The target is a DUF2007 domain-containing protein from unclassified Actinomycetota.

Target sequence: MATKLVQVPVGEDRFQAQILAEACRAAGIHVELITGDDSGVDPVLGIIQGHRLLVRADDVERVRAILRRGGRSSS

Starting nanobody, numbered sequentially along its chain: QVQLQESGGGLVQAGGSLRLSCAASGTTFSLYSFGWYRQAPGKEREFVAAINSGGITKYADSVKGRFTISRDNAKNTVYLQMNSLKPEDTAVYYCAVDLGRDEGGELEQYWGQGTQVTVSS

All structures and binding changes described here are computational predictions rather than experimental observations.

What does Arg101Tyr, in the binder's CDR3 loop, do to the starting design? It lowers predicted affinity. Arg101 has no lasting contact with the target, and the tyrosine variant cannot be placed reliably, so the contacts do not explain the drop.

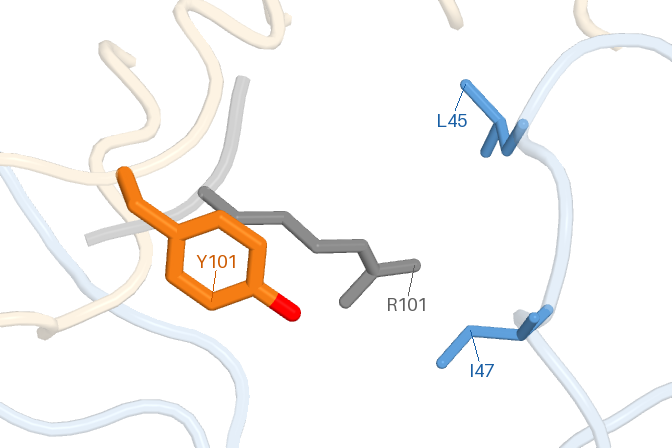
Arg101Tyr overlaid on the earlier pose near target Leu45 and Ile47, with the old side chain gray, the new one orange and target residues blue. Each close-up shows one of several predicted models, with close polar atoms joined by dashes; some don't hold up in repeat predictions, and the text doesn't count them.

How does Glu106Asp, also in CDR3, fare? It underperforms in silico. Glu106 rests against target Val6 and Val8 and forms a salt bridge with Arg64. The variant's pose is uncertain, but since aspartate keeps the charge and is one carbon shorter, reach may be what matters.

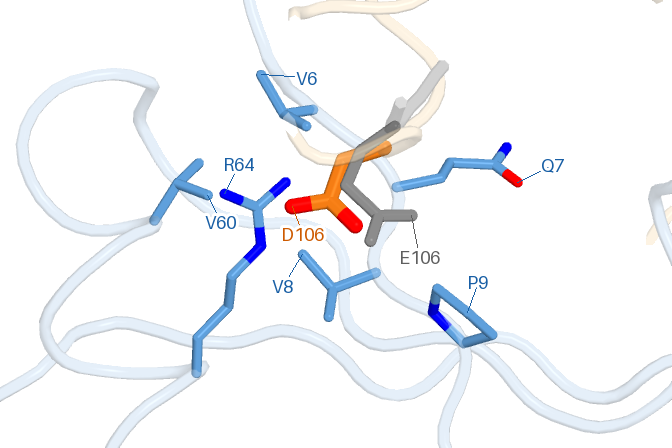
Glu106Asp overlaid on the earlier pose, with target residues including Val6, Val8 and Arg64.

What happens when Gly104Tyr adds a ring to CDR3? Predicted affinity is higher, and this becomes the best design so far. Glycine only grazes target Arg64, whereas tyrosine lies against it, plausibly because an aromatic ring suits arginine's flat, charged end. Nearby, binder Glu108 gains packing against target Lys4, while Glu106 loses it against target Val6.

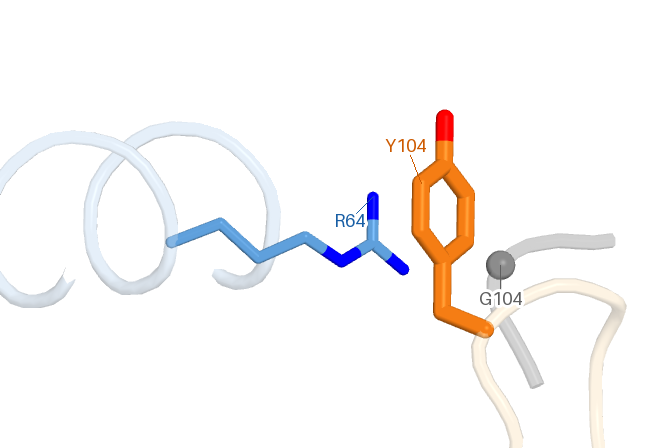
Gly104Tyr beside target Arg64.

With Tyr104 in place, what is the effect of Gln109Glu in CDR3? Predicted affinity is far lower. Gln109 pairs its backbone with that of target Leu5, and both hydrogen-bonds to and leans on target Gln7. No dependable pose emerges for the variant. Glutamate has a similar shape but brings a charge and lacks the amide's hydrogen-bond donor, either of which could be costly.

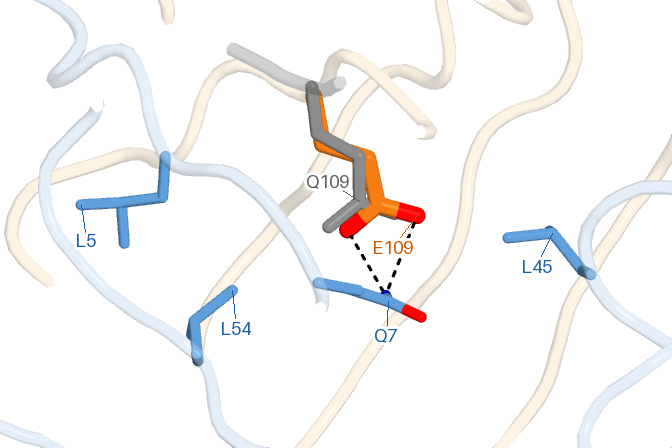
Gln109Glu with target Leu5, Gln7, Leu45 and Leu54.

What about Tyr110Gln, at the next CDR3 position? This mutation underperforms the best design so far in silico. Tyr110 lies across target Ala2, Thr3 and Lys4. Glutamine's contacts are unresolved, but a flexible amide probably covers this stretch less well than a broad ring.

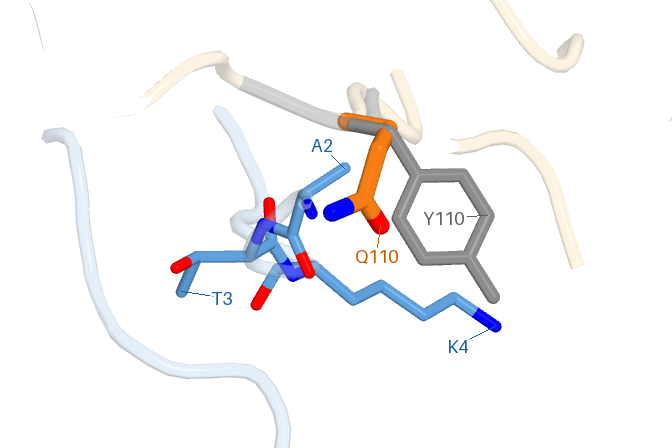
Tyr110Gln superimposed on the earlier pose beside target Ala2, Thr3 and Lys4.

How does Tyr110Asp compare with the best design so far? Its predicted affinity is lower, so Tyr110 stays. An acid might in principle pair with target Lys4, but there is no trustworthy pose to show it. Losing the ring's packing is again a plausible cause.

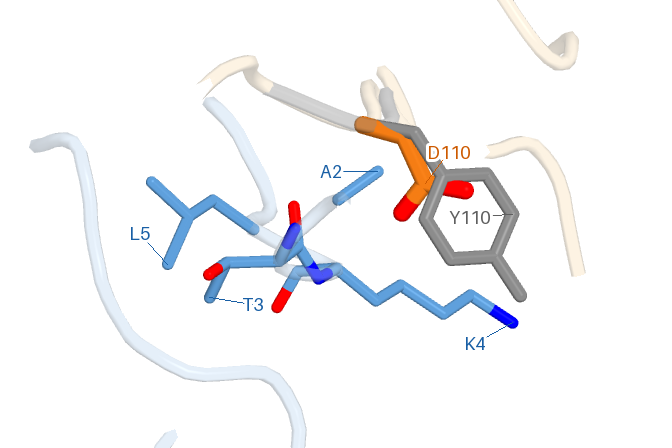
Tyr110Asp superimposed on the earlier pose beside target Ala2 through Leu5.

What follows from Gln109Leu? The variant underperforms by a wide margin in silico, and its placement is unclear. Leucine's side chain cannot hydrogen-bond to target Gln7. Taken with the glutamate result, this suggests that the position favors a side chain that is both neutral and polar.

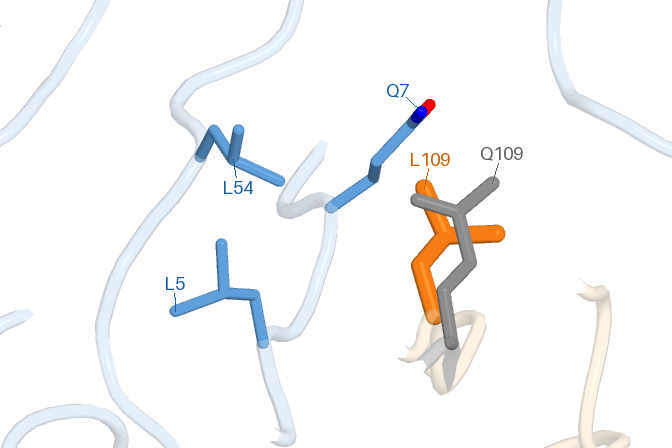
Gln109Leu laid over the earlier pose, with target Leu5, Gln7 and Leu54.

What does Arg101Tyr do in the design carrying Tyr104? It outperforms that design in silico and is kept. Here Arg101 hydrogen-bonds to the backbone of target Gly46 and touches Ile48, and the tyrosine instead settles against Gly46. Binder Glu106 regains its packing on target Val6, while Glu108 gives up its packing on target Lys4. The same mutation lowers predicted affinity in the first step, so its value appears to depend on Tyr104, perhaps through the loop's shape.

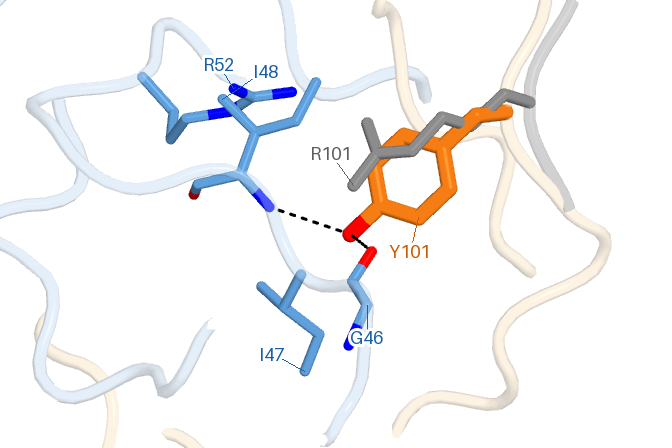
Arg101Tyr with target Gly46, Ile47, Ile48 and Arg52.

Turning to CDR1, how does Leu31Ser fare? Predicted affinity rises, and Ser31 is carried forward. Neither the greasy leucine nor the small, polar serine keeps in touch with the target, so the contacts leave this gain unexplained.

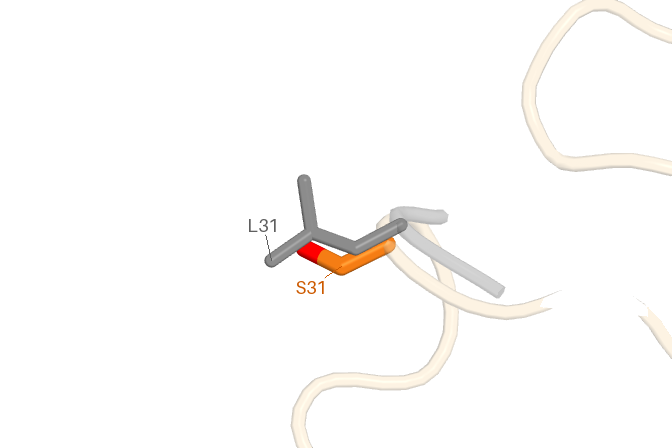
Leu31Ser, with no target residue close enough to draw.

What comes of the neighboring mutation, Tyr32Asn? Predicted affinity is about the same, and the mutation is not kept. Neither side chain engages the target consistently. Binder Tyr110 picks up contact with target Thr3, to no evident benefit.

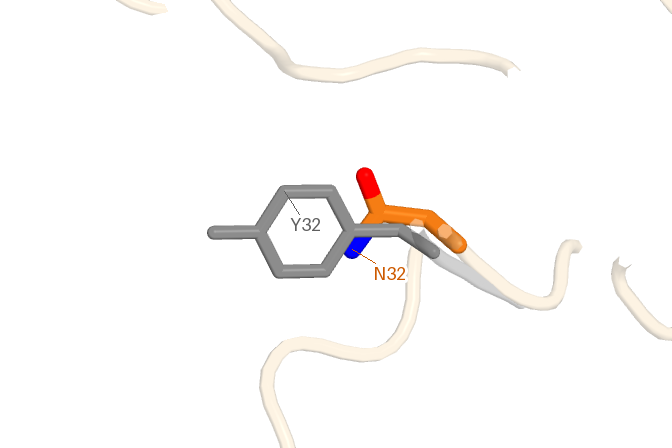
Tyr32Asn, with no target residue within drawing range.

And Phe34Tyr, which adds a hydroxyl in CDR1? It roughly ties in silico, leaving the best design so far unchanged. Neither ring has a stable target partner. Elsewhere, binder Val2 meets target Ala2 and binder Tyr110 meets target Thr3, showing that added contacts need not raise predicted affinity.

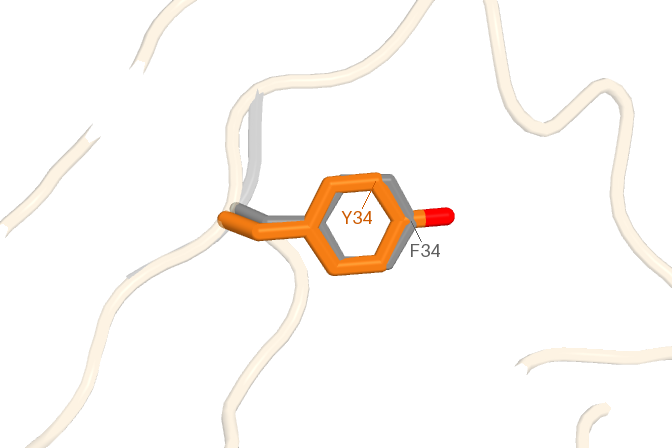
Phe34Tyr, with no target residue near enough to show.

What happens when Asp102Asn removes a charge from CDR3? The variant outperforms in silico and becomes the best design so far. Asp102 forms a salt bridge with target Arg64, which asparagine merely brushes, so the contacts alone do not account for the gain. With binder Glu106 also pairing with Arg64, a second acid may not repay the cost of shedding its water.

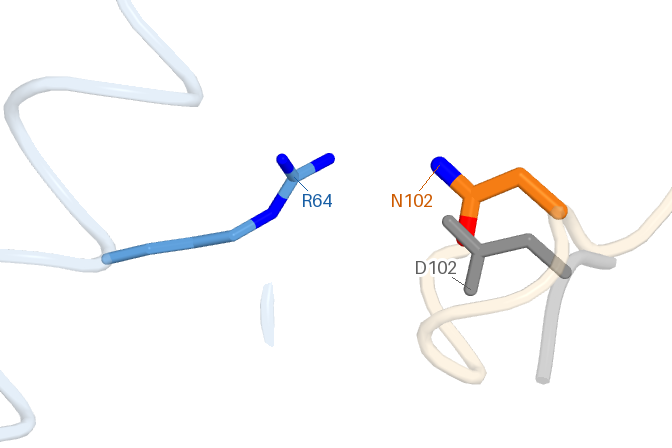
Asp102Asn next to target Arg64.

How does the design respond to Leu107Ile in CDR3? Predicted affinity falls. Both residues make a backbone hydrogen bond with target Gln7, but only leucine also nestles against it. Isoleucine branches closer to the backbone, which may spoil that fit. A new salt bridge between binder Lys58 and target Asp37 apparently does not compensate.

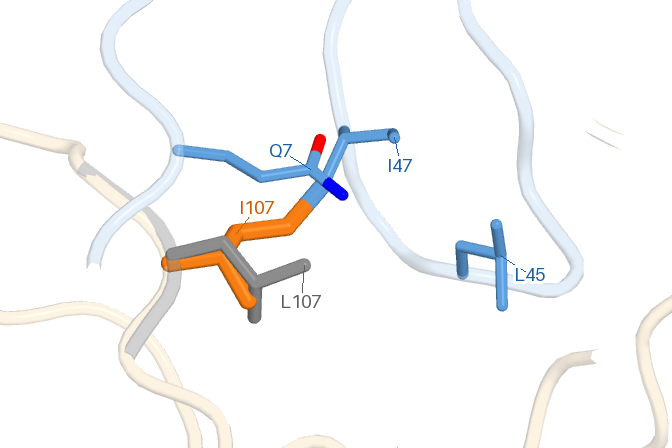
Leu107Ile with target Gln7, Leu45 and Ile47.

Where does Tyr104Thr leave the design? It underperforms in silico, so tyrosine remains. Threonine hydrogen-bonds to target Arg64, replacing the ring's packing. Since tyrosine is favored over both glycine and threonine, broad contact with this arginine seems more useful than a small polar link.

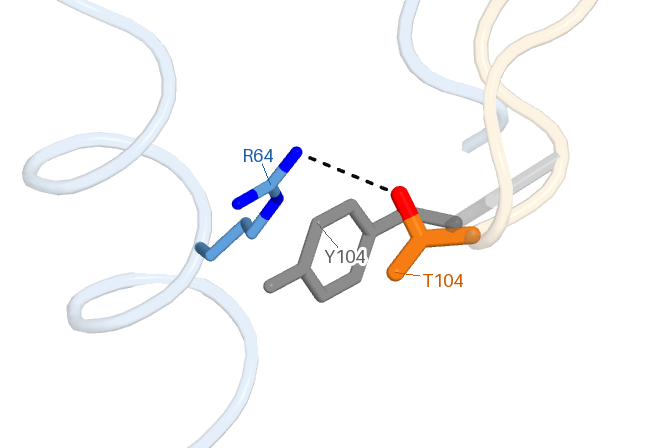
Tyr104Thr alongside target Arg64.

What is the result of Leu99Pro, near the start of CDR3? Predicted affinity drops sharply. Leu99 has only a glancing contact with target Lys4 and proline has none that persists, although binder Gln113 gains a hydrogen bond to the backbone of target Met1. So little lost contact hardly explains the drop. Proline's rigid backbone and missing amide hydrogen may distort the loop.

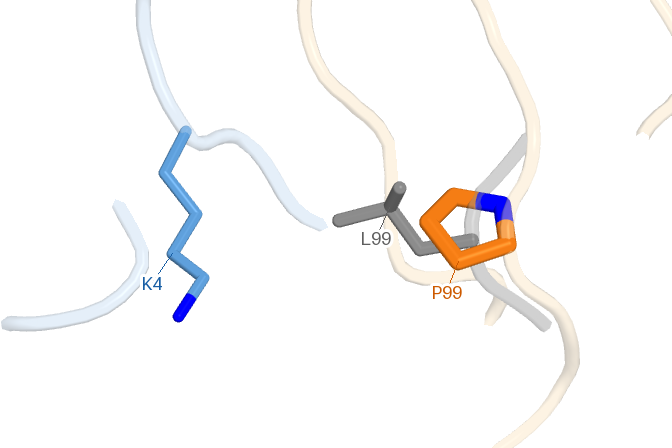
Leu99Pro near target Lys4.

How does Leu99Tyr do at the same position? It comes out about level in silico and is not adopted. Tyrosine finds no regular target partner, and binder Gln3 loses contact with target Met1. Leucine's light touch on target Lys4 thus looks dispensable, which supports a backbone explanation for proline.

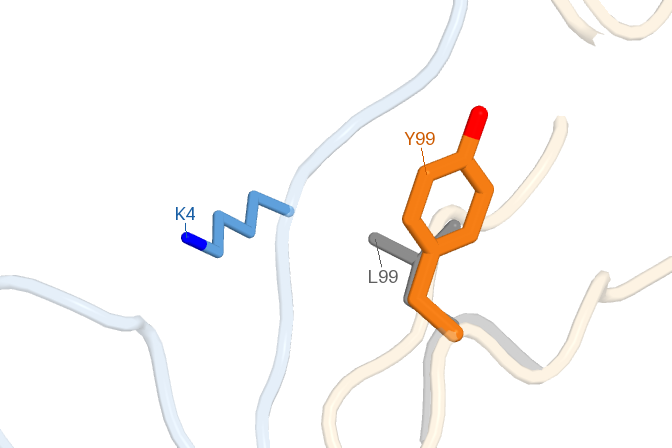
Leu99Tyr near target Lys4.

What does Tyr110Glu bring? Predicted affinity is lower. Tyr110 here rests on target Ala2 and Lys4. Glutamate keeps the Lys4 contact and hydrogen-bonds to Thr3, but loses Ala2. Binder Gln3 and Leu4 also lose their packing against target Met1 and Ala2, respectively. Along with the glutamine and aspartate results, this suggests that the ring helps seat the target's N-terminus.

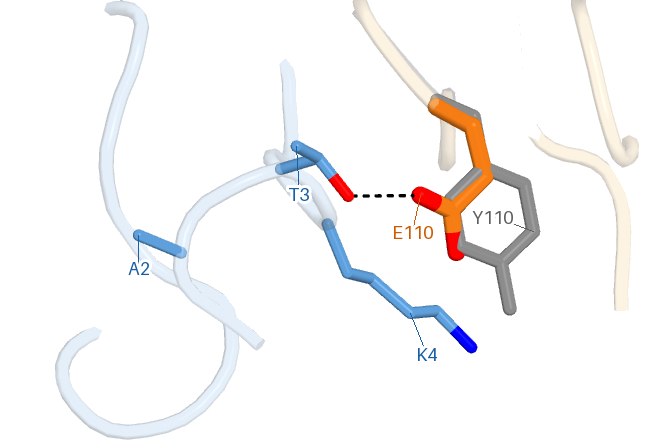
Tyr110Glu with target Ala2, Thr3 and Lys4.

The best design overall carries Leu31Ser+Arg101Tyr+Asp102Asn+Gly104Tyr. It far outperforms the starting nanobody in silico, and its interface is predicted with moderate confidence.

Final sequence: QVQLQESGGGLVQAGGSLRLSCAASGTTFSSYSFGWYRQAPGKEREFVAAINSGGITKYADSVKGRFTISRDNAKNTVYLQMNSLKPEDTAVYYCAVDLGYNEYGELEQYWGQGTQVTVSS

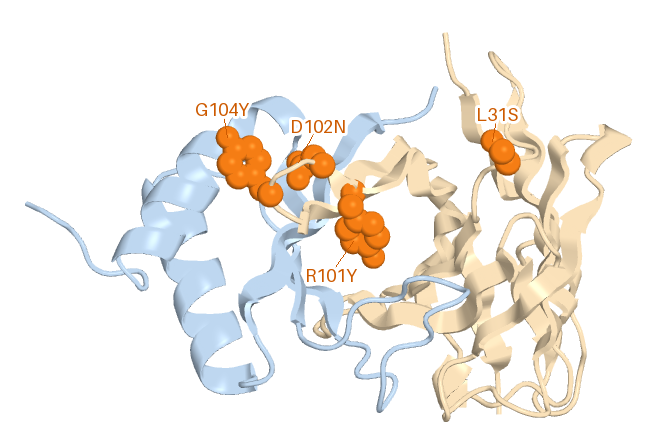
The whole final complex, with the target pale blue, the binder pale orange and the side chains that differ from the start as orange spheres.

The predictions favor a binder that pairs with the target's N-terminal strand, with the backbones of binder Leu107, Gln109 and Trp111 bonding to target Gln7, Leu5 and Thr3. Along this stretch they prefer leucine's shape at 107, a neutral amide at 109 and an aromatic ring at 110. Around target Arg64 they favor tyrosine at binder position 104, the longer acid at 106 and neutral asparagine at 102. Binder Tyr101, which in the final model hydrogen-bonds to the backbone of target Gly46 and rests on Ile48, is favored only once Tyr104 is present. Ser31 is preferred for reasons the contacts do not reveal.

The binder's framework also carries much of the modelled interface, though no step tests it. Tyr37 and Trp111 cover target Ile34, Gln39 hydrogen-bonds to target Glu32, Glu44 forms a salt bridge with target Arg14, and Arg45 pairs with the backbone of target Leu33 and Thr35.

Above all, the predictions argue against proline at binder position 99 and glutamate or leucine at 109. They also disfavor shortening Glu106, putting isoleucine at 107, and trading the rings at 104 and 110 for smaller polar or acidic side chains, even when the swap adds a hydrogen bond.